Biochemist: This site on the ribosomal silencing factor RsfS, from an Armatimonadota bacterium, mixes greasy side chains with charges of both signs. How does a nanobody cover the first while satisfying the second?

The target is: MTTEEKVSVVLQALDERKAQEIRVLDVSERTQLTDRLIICSGTSNIHIRAVVDRILEMMKERGIKGIRCEGYREARWVLIDFGDVVVHVFDPEERAYYRLEEFWTRAPRPAEASLPASQAG

The starting nanobody is: QVQLQESGGGLVQAGGSLRLSCAVSGITLSLYDMYWYRQAPGKQRELVAIIDSFLLIGYADSAKGRFTISRDNTKNTVYLQMDNLKPEDTAVYYCNALSPTGNYWGQGTQVTVSS

Here is the predicted structure of the unmutated complex.
């Protein structure tokens, strides 16, 4: 499956379980460790688990297993790593508090792109 | 037991540089999002920089172009290189390690920038 096909499957699962505030970010030019972040919210720990379960089920049906899944037990912030696609399912308070999404959406400054690695002394 | 220990703070004149370090033990650093926050007297703690577990890097507007966050997983250490320091950068600087299953804070290191 291509990265875009994986994103499409995840988005379908999110839609079926009515996940909220869905965003897809292309990070392929900012890191070598993944290509897409999918960010959404659930309204309760039960809802978040239902969203995560559906994502895992639909991906498994297509032969894609998660490399890791963190935070499922508490279901306040669940991270699902599929390699080229990473999914974050948040409680809205957790999502706002850590401000991760704000930094994920910012592009590198052009001046930083023209400079040597960050080890300048 | 998880420990985050900041170091490298001090007194510096405006226009100078400091390099902060956050030495981490008790966790696998590569699985954590690492933050630098700062708090000036009488002000709310504010986010300065992040390097997440997928190496995505972000900066607050006040830090862009002057500060550089990095990590060295072989030393289990996160750095904040601070250049062209200004008096308004005076604060206690904290590192924070965050994942869905853990949230840990250091004790802080004082940075004082004189004019």
């Amino acid at each position: 499956m291509t990265t875009e096909e994986k994103v499409s499957v995840v988005l379908q699962a999110l839609d079926e379980r009515k996940a909220q505030e869905i965003r897809v970010l292309d990070v392929s030019e900012r890191t070598q460790l993944t290509d897409r972040l999918i960010i959404c919210s659930g309204t309760s720990n039960i809802h978040i688990r239902a969203v995560v379960d559906r994502i895992l089920e639909m991906m498994k049906e297509r032969g894609i297993k998660g490399i890791r899944c963190e935070g499922y037990r508490e279901a306040r912030w669940v991270l699902i790593d599929f390699g080229d696609v990473v999914v974050h399912v948040f409680d809205p308070e957790e999502r706002a508090y850590y401000r991760l999404e704000e930094f994920w959406t910012r592009a590198p400054r052009p001046a930083e792109a023209s400079l040597p690695a960050s080890q300048a002394g | 037991q998880v420990q985050l220990q900041e170091s490298g703070g001090g007194l510096v004149q405006a226009g100078g540089s400091l390099r902060l370090s956050c030495a981490v033990s008790g966790i696998t650093l590569s699985l954590y999002d690492m933050y630098w926050y700062r708090q000036a007297p009488g002000k709310q703690r504010e986010l300065v920089a992040i390097i997440d577990s997928f190496l995505l890097i972000g900066y607050a507007d006040s830090a862009k172009g002057r500060f550089t966050i990095s990590r060295d997983n072989t030393k289990n250490t996160v750095y904040l290189q601070m250049d062209n320091l200004k008096p308004e950068d005076t604060a206690v600087y904290y590192c924070n390690a965050l994942s869905p299953t853990g949230n840990y804070w250091g004790q802080g290191t004082q940075v004082t920038v004189s004019s």

Structural biologist: All structures and binding effects here are computed, not measured, and numbering runs sequentially along each chain, without an antibody scheme. Initially, the binder's CDR2 lies against target loop residues V27, R30, T31, L33 and T34, and reaches helical F103 and W104. CDR1 touches the target's R68, and CDR3 its E70, W77 and Y98.

Biochemist: Is F54->Y with T101->S predicted to be deleterious to binding?

Structural biologist: No, advantageous, and this becomes the working design. In CDR2, Y54 keeps phenylalanine's backbone hydrogen bond to target T31 and its packing against L33, T34, D81 and V86, while adding hydrogen bonds to R68 and D81. A hydroxyl suits that charged rim. In CDR3, T101 only grazed target G71, whereas S101 hydrogen-bonds to E70. Either replacement could be responsible.

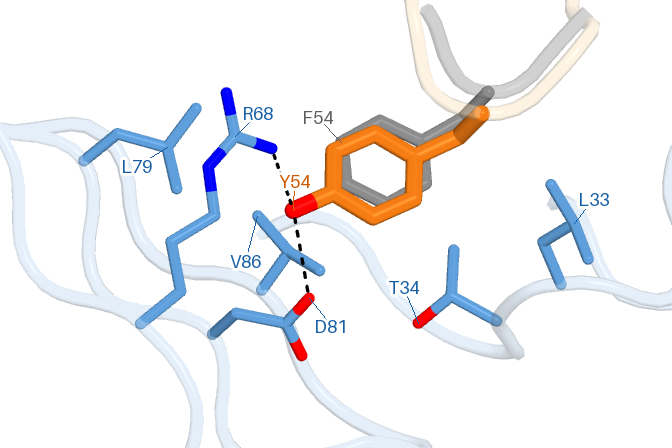
F54->Y beside target L33, R68, D81 and V86, with the old side chain gray, the new one orange and target residues blue. Each close-up shows one of several predicted models, with close polar atoms joined by dashes; only those that persist from model to model count as bonds in the text.

Biochemist: Would a candidate with I57->L, Y59->W and S99->V beat the working design?

Structural biologist: Probably not; it is predicted to fall far short, with no reliable pose. The original residues only brush the target: I57 at R30, Y59 at F103 and R106, S99 at E70 and W77. Such light contacts don't explain the loss.

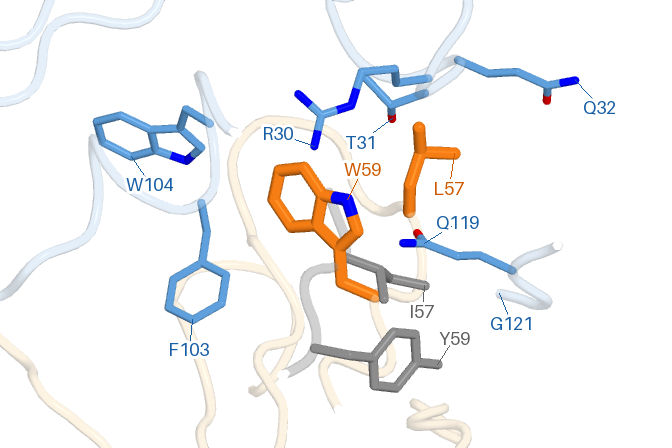
Y59->W and I57->L overlaid on the earlier pose, near target R30, F103 and W104.

Biochemist: What is the expected affinity change for L31->H, Y54->M and I57->Q?

Structural biologist: A decrease, with a shifted pose. M54 keeps target T31, L33 and T34 but loses D81, V86 and R68, plausibly for lack of the ring and hydroxyl. In CDR1, H31 still packs against target R68 without leucine's backbone hydrogen bond, and Q57 finds no lasting partner.

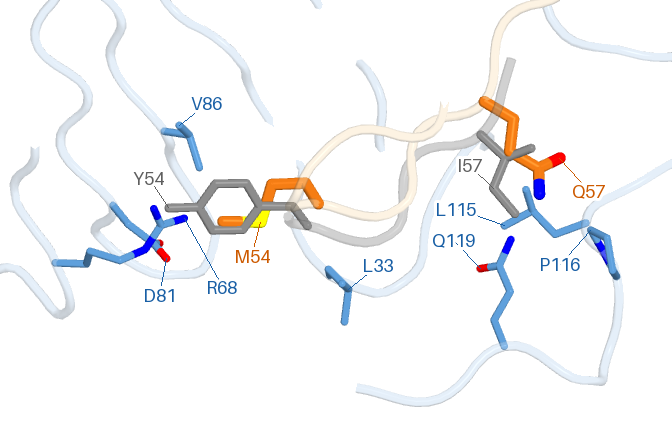
Y54->M and I57->Q with target L33, R68, D81 and V86.

Biochemist: Should Y54->T with P100->S harm binding?

Structural biologist: Yes, severely in the prediction, which cannot place the binder with confidence. Threonine is probably too short to span tyrosine's site, and serine gives up the rigid CDR3 proline that rests on target E70 and W77.

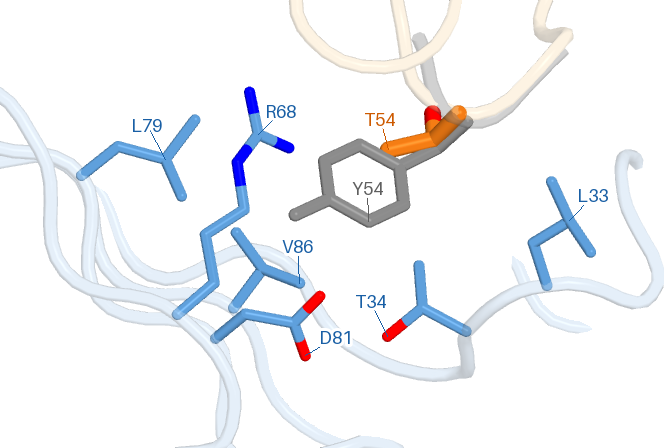
Y54->T overlaid on the earlier pose, among target L33, T34, D81 and V86.

Biochemist: Would D52->N with L56->M outdo the working design?

Structural biologist: Probably not; predicted binding is weaker and the pose moves. In CDR2, D52 hydrogen-bonds to target W104, which N52 hardly reaches. A carboxylate may be the better acceptor for the indole NH. M56 keeps leucine's partners, target V27, R30, T31 and W104, so suspicion leans toward position 52.

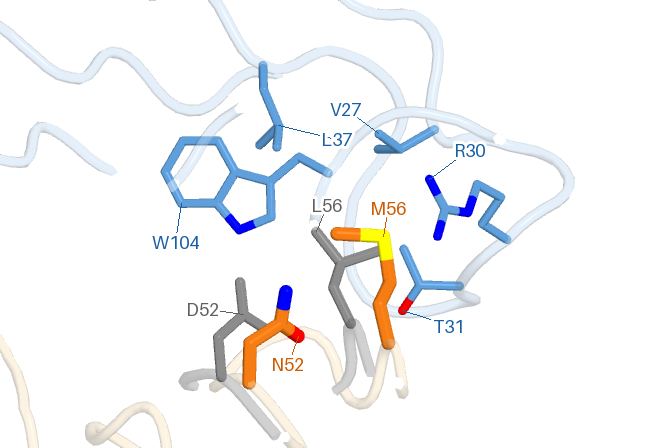
L56->M and D52->N with target V27, R30, T31 and W104.

Biochemist: What is expected of affinity with D52->I and S99->Y?

Structural biologist: A large decrease, and no dependable pose. Isoleucine cannot accept the hydrogen bond from target W104, and tyrosine may crowd the spot where serine skims E70 and W77.

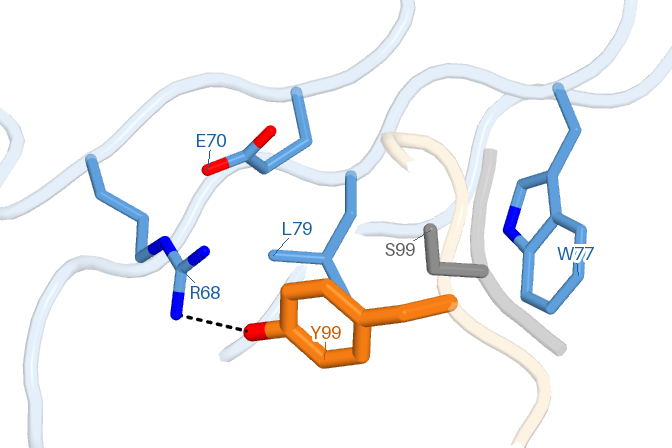
S99->Y near target R68, E70, W77 and L79.

Biochemist: Is Y59->R with S99->D deleterious?

Structural biologist: Yes, strongly so by prediction, and the docking is again uncertain. Both put charge near like charge: arginine by target R106, aspartate by target E70. Repulsion is conceivable, but uncharged replacements here also accompanied large losses, so it cannot be the general explanation.

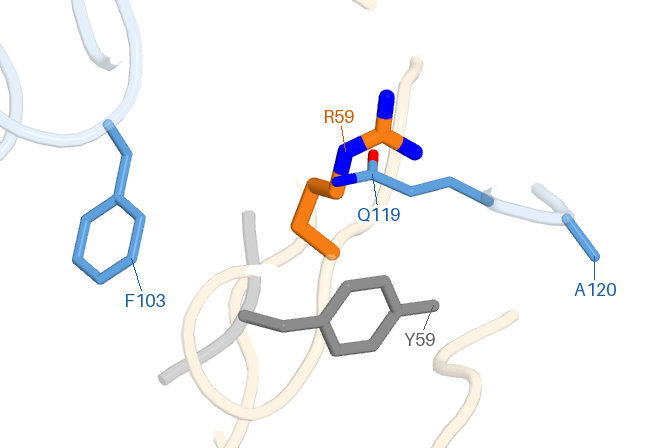
Y59->R overlaid on the earlier pose, near target F103.

Biochemist: If L31->K with Y54->T were built, would it beat the working design?

Structural biologist: Probably not; modelled binding is far weaker. T54 keeps only target T31 and T34, losing L33, V86 and the hydrogen bonds to R68 and D81. K31 packs against target R68, bringing positive charges together, and loses the backbone hydrogen bond. The pose shifts, and binder P100 picks up target L79 without rescuing it.

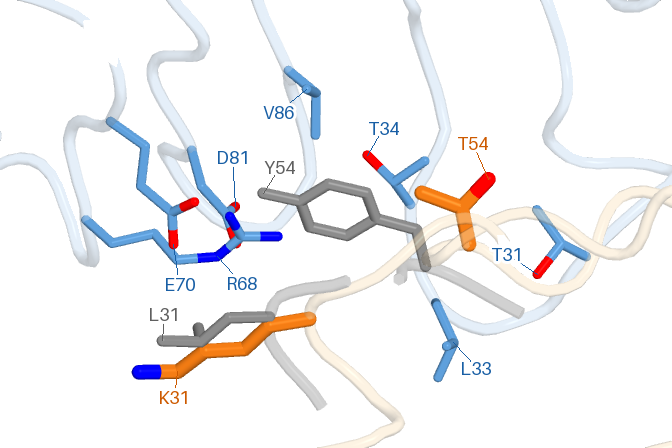
Y54->T and L31->K with target T31, T34, R68 and D81.

Biochemist: How should affinity respond to L56->H and S101->N?

Structural biologist: With a large predicted drop. H56 keeps target R30 and W104 but loses V27 and T31, suggesting that a polar ring fits this greasy spot poorly. N101 preserves the hydrogen bond to target E70. Elsewhere, binder Y37 gains one to target R99, but binder D52 lets go of target W104, and binder L98 of target Y98.

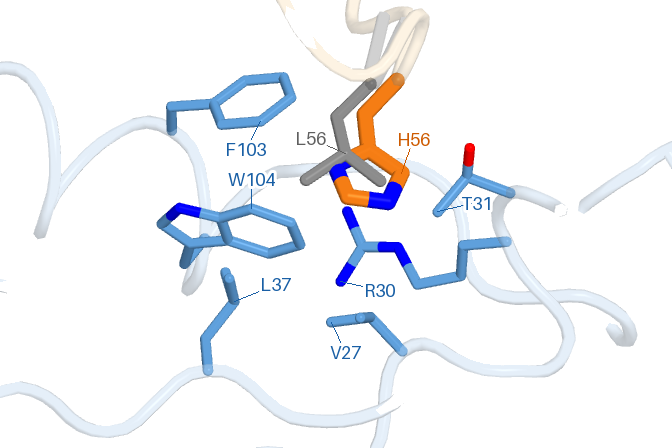
L56->H among target V27, R30, T31 and W104.

Biochemist: Is L31->N with S53->R expected to hurt binding?

Structural biologist: No, it should help, and both enter the working design. In CDR2, S53 scarcely met target L33 and R68. R53 forms a salt bridge with E70 and packs on L79, apparently tolerating the nearby positive R68. N31 hydrogen-bonds to target R68, replacing leucine's packing and backbone bond. Binder L47 and I50 also gain target R99 and L100, respectively. The credit can't be divided.

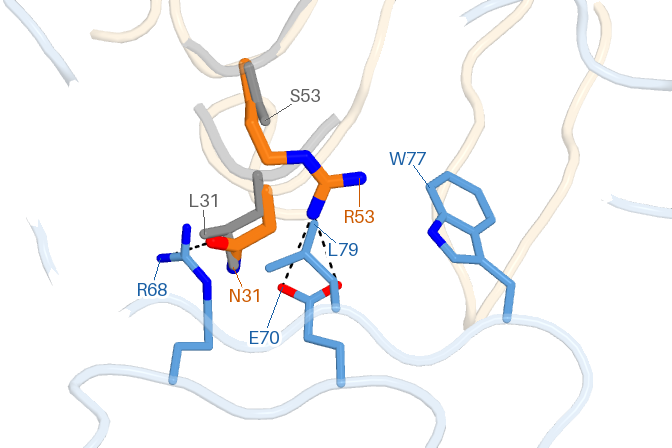
S53->R and L31->N with target R68, E70, W77 and L79.

Biochemist: Would D52->M with P100->E bind better than that?

Structural biologist: Probably not; the prediction is far worse and yields no trustworthy pose. Methionine gives up the carboxylate that bonds to target W104, while glutamate puts negative charge where proline lay against target E70 and W77. Either could be costly.

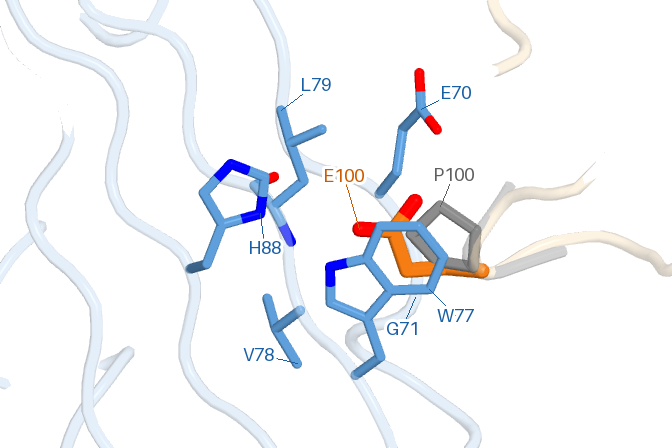
P100->E overlaid on the earlier pose, beside target E70, W77 and L79.

Biochemist: What affinity change is expected from D33->N and L55->E?

Structural biologist: None to speak of, so the working design stands. In CDR1, N33 packs on target L100 as aspartate did, and in CDR2, E55 packs on target L33 as leucine did. Position 55 may be exposed enough for glutamate to offer its carbons while its charge stays in water.

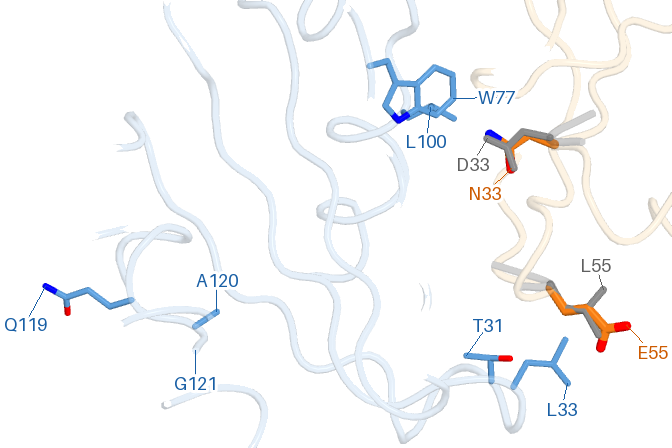
L55->E and D33->N with target L33, W77 and L100.

Biochemist: Is L55->I with P100->L deleterious?

Structural biologist: Yes, predicted binding falls sharply. I55 still touches target L33. The new leucine adds target G71, V78 and L79 to proline's E70 and W77, while binder I50 loses target L100. More contact need not mean better fit: proline may hold CDR3 in a useful shape, though this pair doesn't isolate it.

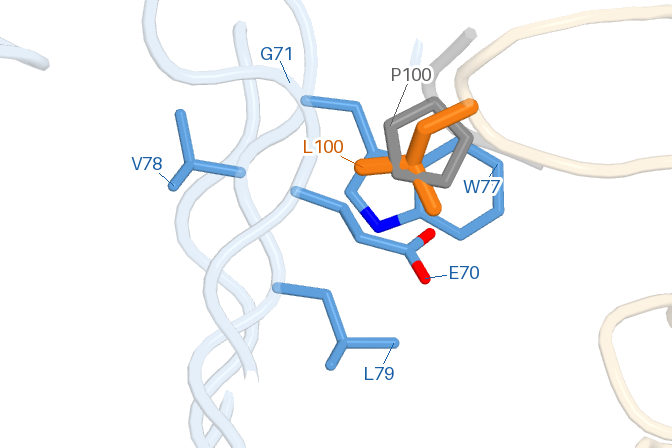
P100->L against target E70, G71, W77, V78 and L79.

Biochemist: Would Y54->S with P100->I beat the working design?

Structural biologist: Probably not; it is predicted to trail badly, without a credible pose. Serine has a hydroxyl but presumably lacks the reach for target D81 and the bulk to cover L33 and V86. Isoleucine also removes the proline beside target W77.

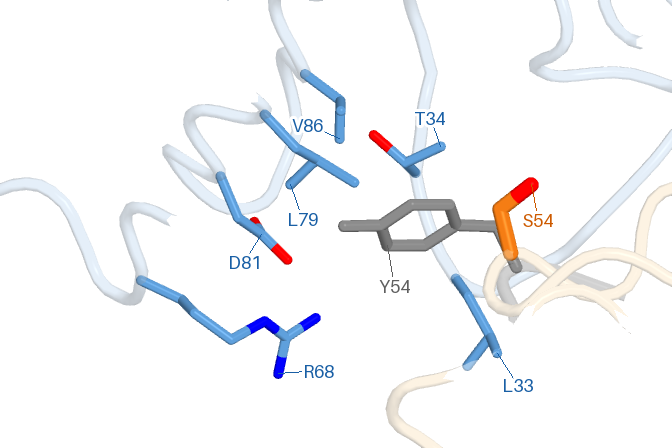
Y54->S overlaid on the earlier pose, among target L33, T34, D81 and V86.

Biochemist: What is the expected affinity change for L29->V, D33->E and G102->T?

Structural biologist: An increase, and all three join the working design. The longer E33 keeps target L100 and also reaches W77. Binder positions 29 in CDR1 and 102 in CDR3 make no stable target contact before or after, so any contribution is probably indirect, perhaps through loop shape.

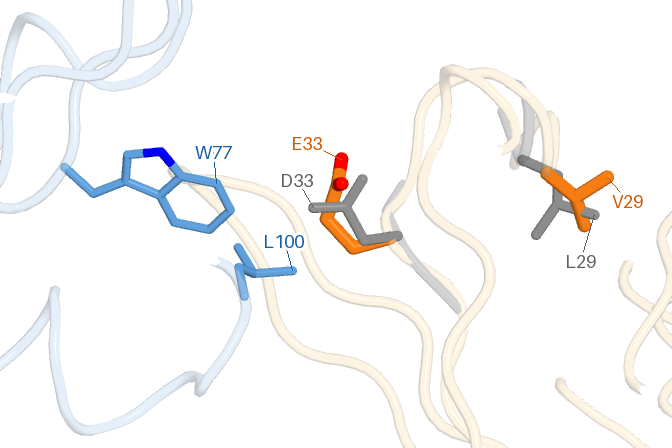
D33->E and L29->V, with target W77 and L100.

Biochemist: Is E33->D with L56->I predicted to be deleterious?

Structural biologist: No, about neutral, and the working design stays. D33 gives up target W77, and I56 loses R30 while keeping V27, T31 and W104. Binder Y59 gains a backbone hydrogen bond to target R106, and binder K64 packs on target R109. These may compensate, but the tie cautions against crediting E33 alone for the previous gain.

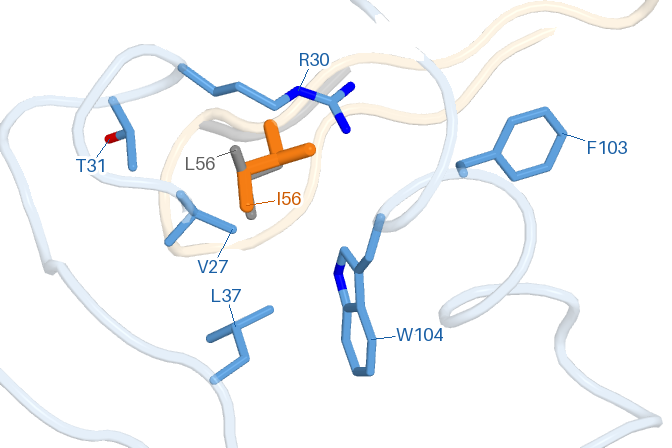
L56->I among target V27, R30, T31 and W104.

Biochemist: Which design comes out best overall?

Structural biologist: The one carrying L29->V, L31->N, D33->E, S53->R, F54->Y, T101->S and G102->T. It is predicted to bind far better than the start, with a confidently modelled interface.

Its sequence is: QVQLQESGGGLVQAGGSLRLSCAVSGITVSNYEMYWYRQAPGKQRELVAIIDRYLLIGYADSAKGRFTISRDNTKNTVYLQMDNLKPEDTAVYYCNALSPSTNYWGQGTQVTVSS

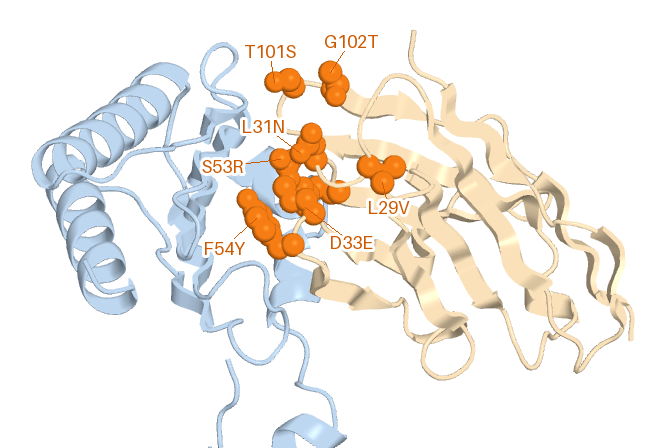
The final complex, target pale blue and binder pale orange, with side chains that differ from the start as orange spheres.

Biochemist: So what does this target want from a binder?

Structural biologist: The predictions favor an interface centered on CDR2. That means an aromatic at 54, preferably tyrosine, covering target L33, T34 and V86 and bonding to D81; aspartate at 52 for target W104; arginine at 53 for target E70 and L79; and an aliphatic residue at 56 against target V27 and T31.

Around that core, they favor proline at 100 and a small serine at 99 beside target W77. Binder Y35 and L98 hold target Y98, binder L47 and I50 cover target F103, and binder D61 pairs with target R106, though none of these was varied. Binder positions 33 and 55 look more forgiving.

They disfavor small or nonaromatic residues at 54, histidine at 56, and replacing D52, Y59, S99 or P100. Since replacements always came in groups, these preferences remain inferences, strongest where several different candidates agree.